Researcher: The target is a LysR-family transcriptional regulator from Bacillota, possibly a single domain of it: MKLTQIEYFITVCECGSFSRAAEKCHISQPGISKAIRELEEECGVALFQRNRNNIQITRRGRILLEHARQFQNHYRNLCQVVRTLGTGKALIRIGIATMRGNTIFPQIHGAFLKSHPQITIETVEETTKVLYELLDRQEIDFALCVTNRLPEEPNHCLLLRKSYLKLFVRQDHPLARRETVDLTELRNIPLVLFSDHFDQTAYIRHMFAQSGVHPWILHQTTQVFTILEYIRSEGAAGFLTEEIAQQEPDLHAVSVRQFRPAYITLDWNKDLHFNPAMEEFVRFVKKGLPSA

The starting design is an 82-residue minibinder: SRRPPLTDADDARHRRLQRRFYRKHAGDYARLAELRANAPGNPTIARQARYLGAFLFTQFIMFFFIYSGDDPSYQALGRSLE

Computed backbone of the complex, before any changes:
Amino acid sequence: MKLTQIEYFITVCECGSFSRAAEKCHISQPGISKAIRELEEECGVALFQRNRNNIQITRRGRILLEHARQFQNHYRNLCQVVRTLGTGKALIRIGIATMRGNTIFPQIHGAFLKSHPQITIETVEETTKVLYELLDRQEIDFALCVTNRLPEEPNHCLLLRKSYLKLFVRQDHPLARRETVDLTELRNIPLVLFSDHFDQTAYIRHMFAQSGVHPWILHQTTQVFTILEYIRSEGAAGFLTEEIAQQEPDLHAVSVRQFRPAYITLDWNKDLHFNPAMEEFVRFVKKGLPSA
Amino acid sequence: SRRPPLTDADDARHRRLQRRFYRKHAGDYARLAELRANAPGNPTIARQARYLGAFLFTQFIMFFFIYSGDDPSYQALGRSLE
């Protein structure tokens, strides 16, 4: 049994395709298929069931996959040690969910490296789905993710930001005394919204429709400042996020029962072997972020 | 329990939709970069940069809920908007 056969086996399982796995491994499709056949011959059992267009892992193939992943994780940890022996710099690999214009990771990264120049950080940008796959395969150590739910097993999760779309009113509005409102209570409340081609407005209209409410839309705009002026001057209600509220202390933000928060999290696999640099990174992040 | 991972077809769809989102907001991101470049020493411009940055972050989060989230009601909305 060769290390390359284990790598090919894991990659075929992840891709569900010999063709795609061959591309990722930089080998011909006949080459990877032969390597898998040789592995199956050594095991004395089939690891895959093949049909014309699809591969399905066998029950015994799943048993091998679990052990093969654990071996690959230990091998990668050894390679990490080898790299640090020569340079003296610890390495942290961080996956980042693609969020153009976002300052969360650049603020963490810049501040951390200033205080820890002995640590090297490598990054990759991917979708949250791909980031979870990279964590599971231990190809990254941490992932900065965006989710609508906090993750459960097998990952640990540190909440960095919890963002709500909230109803904003001026302080003398009847709803200003409320901590939470239901969308059905807004039937006769004049609203100011963003323009219909924005995803936020599509979301809000959808949530009203699910509640059986036709909202009273007083005005629509492309400008945050215009939303705020309608709230202040006309006594309208508007939907804004918590991040904007921190800039407007004279307005009251009311939670909406139907709206779910967005989570930005730092995630890692519970089986991750921490080195001192990783411990320091998590400690640093736990102290909190500068405001946006 | 953990939610099942998305398929490769779902991932390709999400990448196309992300590209559409960024093309739609390209002017807003360019304006944000300009505001940030001019913000030092100007509290009004710095405030405008924070508003636009927070607005764009919120639009991306709503995009994520609608198109990339795992809630069936949001997935139905996303498909109707495509």

How does it sit?

Modeller: All the structures and binding changes here are computational predictions, not experimental observations. The binder's second helix supplies most of the interface, lying against target residues that include Met99, Phe194, Tyr203 and Ile244. Its first helix runs past the target loop around Arg100, and its third meets the target helix bearing Tyr203 and His206.

Researcher: With that as the current lead, what does the binder edit Phe55Tyr do?

Modeller: It gives a poorer predicted binder. Either ring rests against target Phe194, Phe198 and Val224, so the added hydroxyl probably suits this greasy patch badly. Some first-helix contacts also disappear, though others form. Phe55 stays.

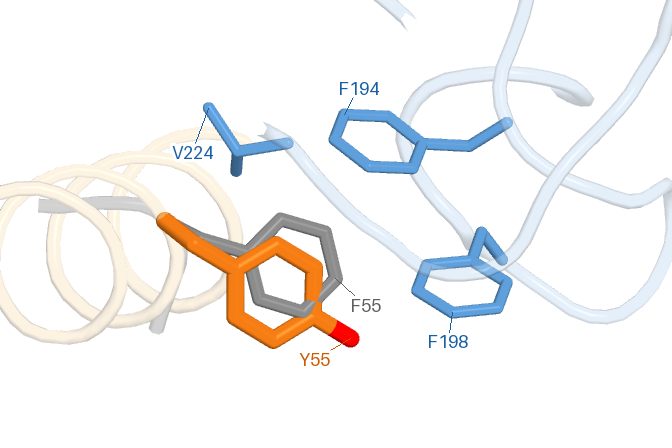
Phe55Tyr, with the old side chain in gray, the new one in orange, and target Phe194, Phe198 and Val224 in blue. Dashes in these pictures mark polar contacts in a single prediction; the description keeps to bonds found in a majority of the models.

Researcher: And Tyr74Trp, in the third helix?

Modeller: That is predicted to be harmless, with no real gain. Tryptophan keeps contact with target Tyr203 and Met207 and adds His206, but loses the hydrogen bond to Tyr203. The changes may cancel, and the current lead stands.

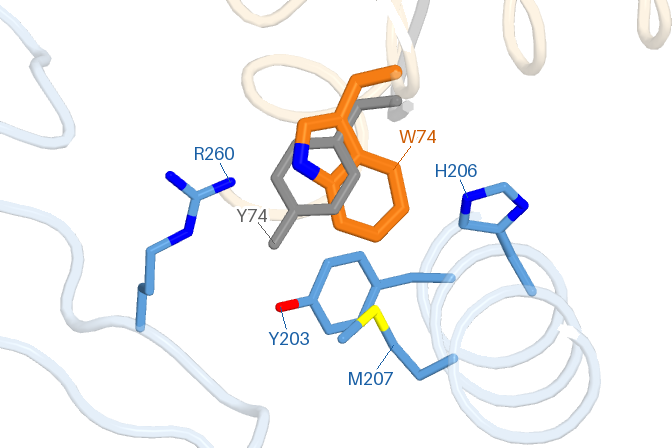
Tyr74Trp beside target Tyr203, His206, Met207 and Arg260.

Researcher: What about Phe64Glu, in the second helix?

Modeller: This candidate outperforms in silico by a wide margin and becomes the current lead. Phenylalanine lies against target Val146 and Thr147, whereas glutamate has no consistent partner in this model, so its own contacts don't explain the gain. Removing the ring may let the helix settle differently: binder Tyr51 now reaches target Ile244, and binder Phe57 reaches target Met99.

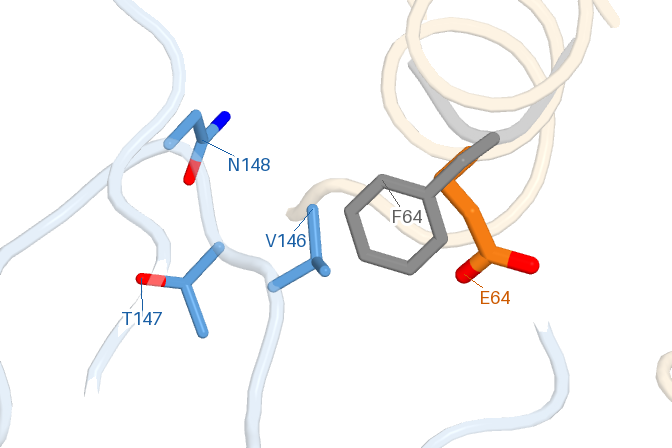
Phe64Glu near target Val146, Thr147 and Asn148.

Researcher: On that background, how does Tyr51Arg fare?

Modeller: The predicted effect is strongly negative, so Tyr51 stays. From the second helix, tyrosine touches target Val224, Phe225, Leu228, Ile244 and Gln247 and hydrogen-bonds to Glu248. The arginine candidate cannot be placed reliably on the target. A flexible, charged chain is presumably a poor substitute for a ring on this largely nonpolar surface.

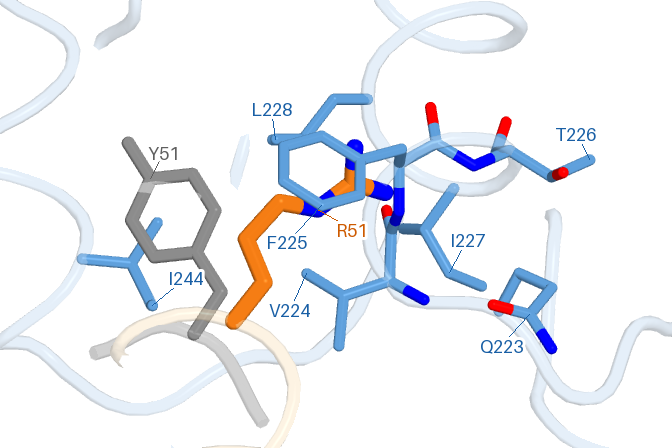
Tyr51Arg, laid onto the earlier design's pose, near target Val224, Phe225, Leu228 and Ile244.

Researcher: What happens with Leu77Ile, in the third helix?

Modeller: It underperforms in silico and is set aside. Both side chains touch target His206, so that contact doesn't explain the difference. Isoleucine branches closer to the backbone, which helices tend to accommodate less readily, and that may contribute.

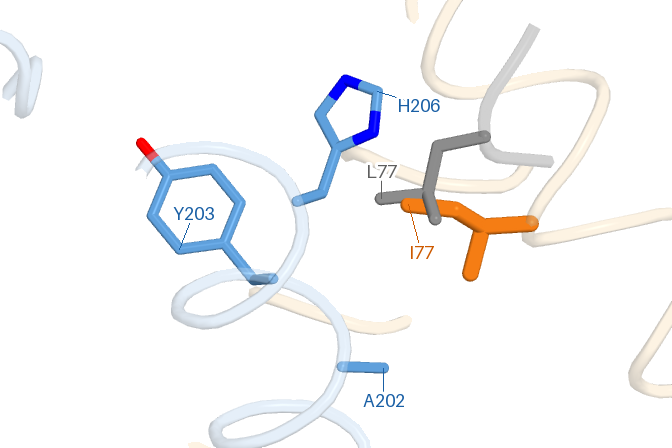
Leu77Ile beside target Ala202, Tyr203 and His206.

Researcher: And Phe55Trp?

Modeller: That candidate is a much poorer predicted binder and is dropped. Tryptophan meets the same target residues, Phe194, Phe198 and Val224, while binder Phe57 loses target Met99. Taken with the tyrosine result, this suggests a site that fits phenylalanine closely, with little tolerance for extra bulk or polarity.

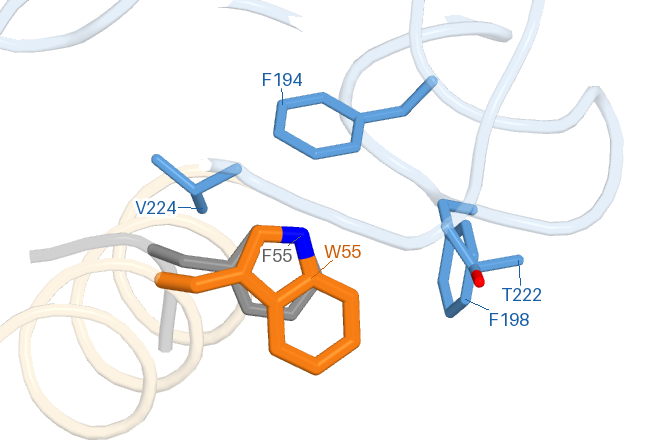
Phe55Trp among target Phe194, Phe198, Thr222 and Val224.

Researcher: What does Ile66Ala do, late in the second helix?

Modeller: It is predicted to be harmful, so Ile66 remains. Isoleucine leans on target Asp199, while alanine makes no lasting contact. Binder Phe55 also loses target Val224, and binder Tyr74 its hydrogen bond to target Tyr203, so the larger side chain may help seat the wider interface.

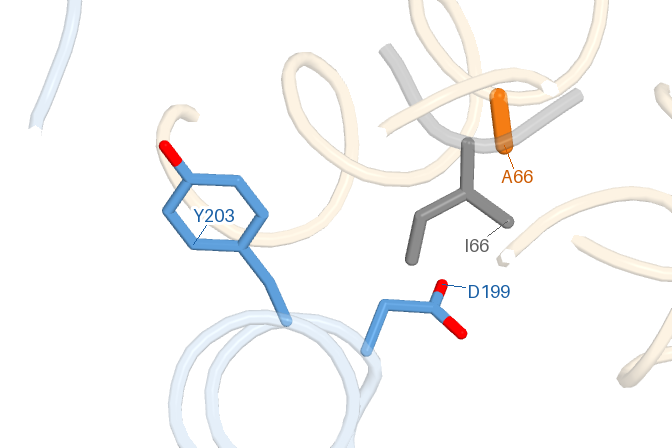
Ile66Ala near target Asp199 and Tyr203.

Researcher: How about Phe57Val, midway along that helix?

Modeller: Its predicted effect is negative, and it is not kept. Phenylalanine spans target Met99 and Ile264, whereas valine touches Asn102 instead. The shorter side chain probably cannot bridge those hydrophobic partners.

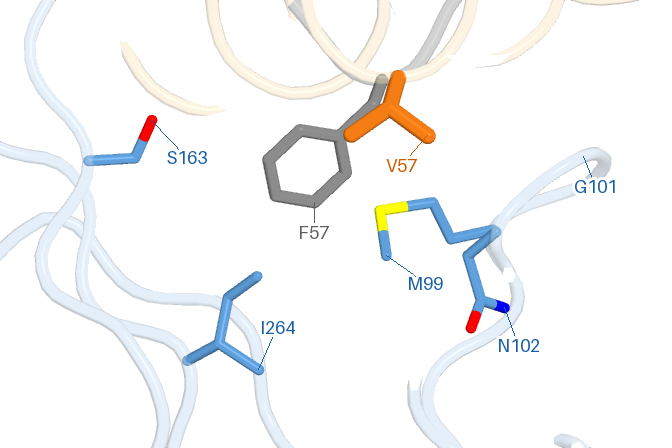
Phe57Val with target Met99, Asn102 and Ile264.

Researcher: And Phe60Glu, one turn along?

Modeller: This is a better predicted binder and becomes the current lead, with Glu64 retained. Like phenylalanine, glutamate lies against target Thr98 and Met99, but it also touches Arg100 and hydrogen-bonds to the backbone of Arg100 and Gly101. A carboxylate is well suited to a loop's backbone NH groups, which plausibly explains the gain. Binder His14 also picks up target Thr127, Lys129 and Val130.

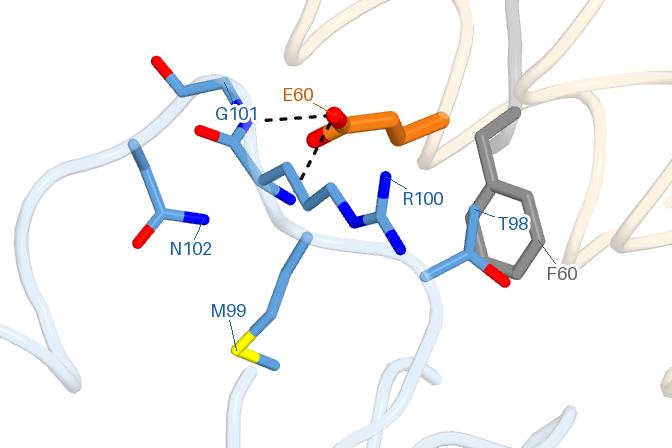
Phe60Glu beside the target loop from Thr98 to Asn102.

Researcher: What comes of Asp11Ile, in the first helix?

Modeller: The edit is predicted to be helpful, and it joins both glutamates in the current lead. Just before the edit, aspartate only grazes target Val130; isoleucine settles against it. Pairing nonpolar side chains is the likely benefit, and removing a negative charge near target Glu133 may help too.

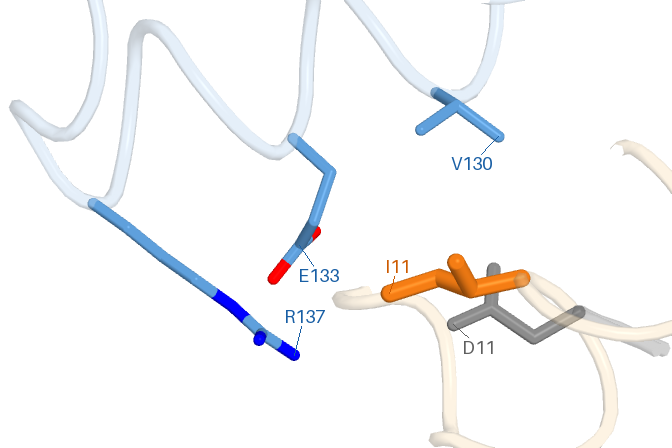
Asp11Ile near target Val130, Glu133 and Arg137.

Researcher: How does Ile61Met compare, in the second helix?

Modeller: The predicted effect is neutral, so Ile61 stays. Isoleucine touches target Val146 and Ala262, and methionine keeps only Ala262. Either hydrophobic side chain seems adequate here.

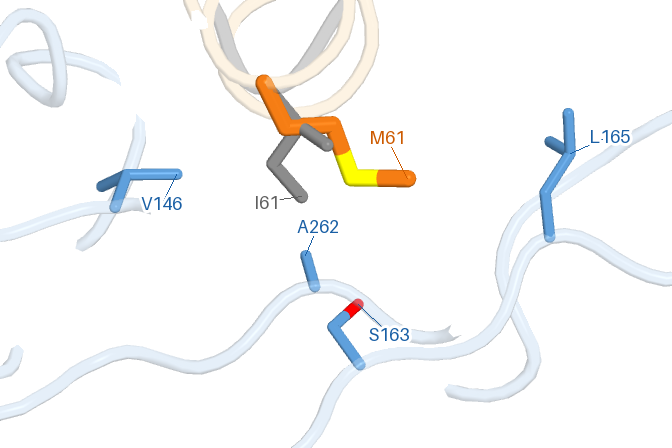
Ile61Met among target Val146, Ser163, Leu165 and Ala262.

Researcher: What about Leu32Gln, in the first helix?

Modeller: It performs about the same in silico and is not carried forward. Leucine just brushes target Arg100 and Gly101, while glutamine rests on Gly101 and hydrogen-bonds to its backbone. That bond may merely replace one with water, or be offset by contacts lost elsewhere.

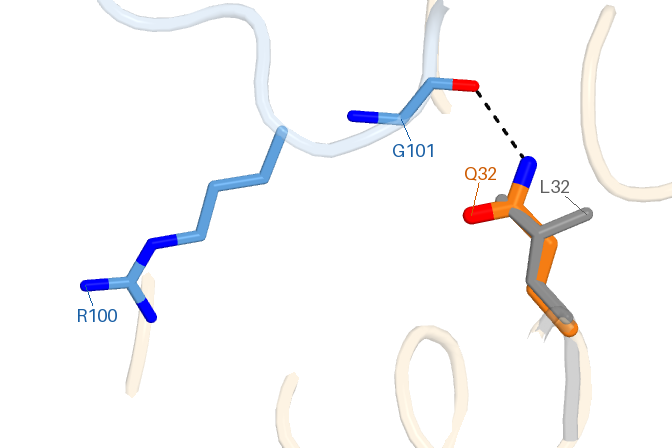
Leu32Gln beside target Arg100 and Gly101.

Researcher: And Arg15Lys, in the same helix?

Modeller: This candidate is a comparable predicted binder, leaving the current lead unchanged. Both side chains lie against target Glu126 and form a salt bridge with it, so either positive group appears to serve.

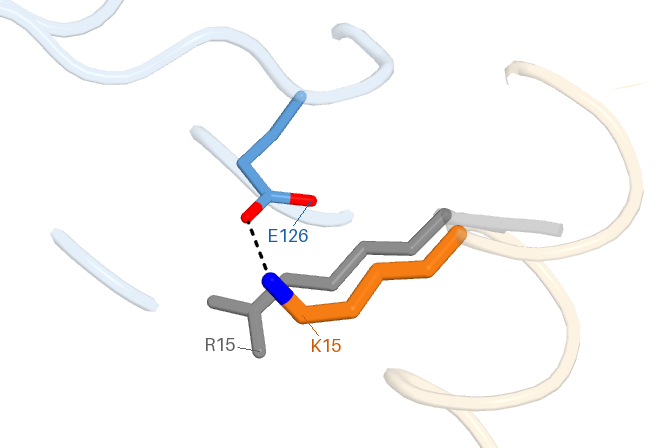
Arg15Lys next to target Glu126.

Researcher: What does Tyr51Arg do with Glu60 and Ile11 now present?

Modeller: It again underperforms severely in silico and is discarded. Here tyrosine contacts target Phe225, Ile244 and Gln247 and still hydrogen-bonds to Glu248, while the arginine candidate has no dependable bound arrangement. The gains elsewhere apparently cannot compensate for this swap.

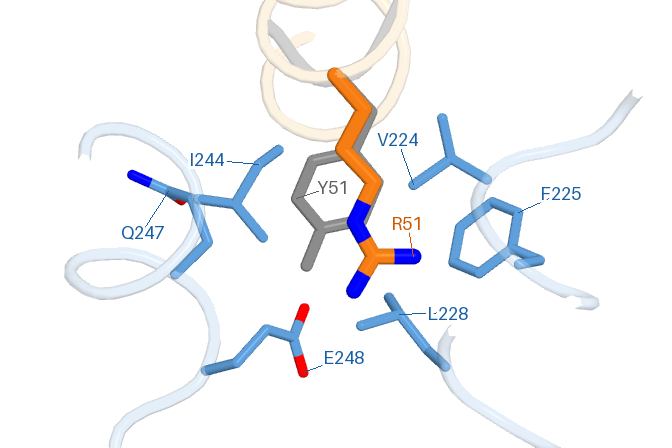
Tyr51Arg, laid onto the earlier design's pose, near target Phe225, Ile244, Gln247 and Glu248.

Researcher: Which candidate ranks highest overall?

Modeller: The one combining Phe64Glu, Phe60Glu and Asp11Ile, a far better predicted binder than the start: SRRPPLTDADIARHRRLQRRFYRKHAGDYARLAELRANAPGNPTIARQARYLGAFLFTQEIMFEFIYSGDDPSYQALGRSLE

Its interface is modelled with confidence, and in this complex binder Glu64 does have partners, hydrogen-bonding to target Thr98 and Thr128.

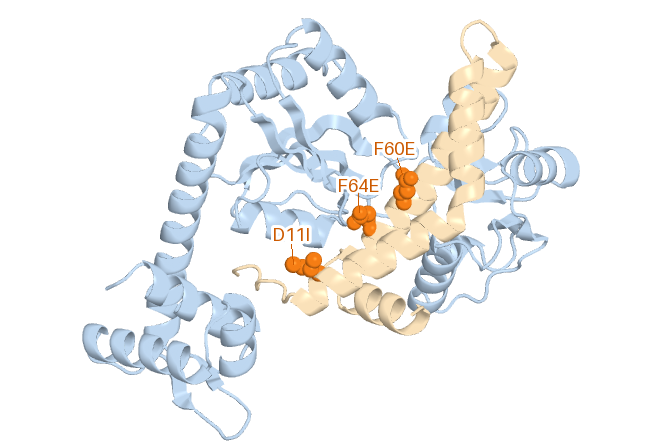
The whole final complex, with the target in pale blue, the binder in pale orange, and the side chains from Asp11Ile, Phe60Glu and Phe64Glu as orange spheres.

Researcher: So what does this target want from a binder?

Modeller: The predictions favor a second helix that offers rings to the target's nonpolar patches and glutamates to its polar loops. The rings are binder Tyr51 against target Phe225 and Ile244, with a hydrogen bond to Glu248; binder Phe55 against target Phe194, Phe198 and Val224; and binder Phe57 across target Met99 and Ile264. At binder positions 60 and 64, glutamate is favored over phenylalanine, facing the target's Thr98 to Gly101 loop and nearby Thr128.

Around that core, the predictions prefer isoleucine at binder position 11, against target Val130, along with binder Ile66 and Leu77. They allow some freedom elsewhere in the binder: arginine or lysine at 15, leucine or glutamine at 32, isoleucine or methionine at 61, and tyrosine or tryptophan at 74. They weigh most heavily against arginine at 51 and tryptophan at 55, and also against tyrosine at 55, valine at 57, alanine at 66 and isoleucine at 77.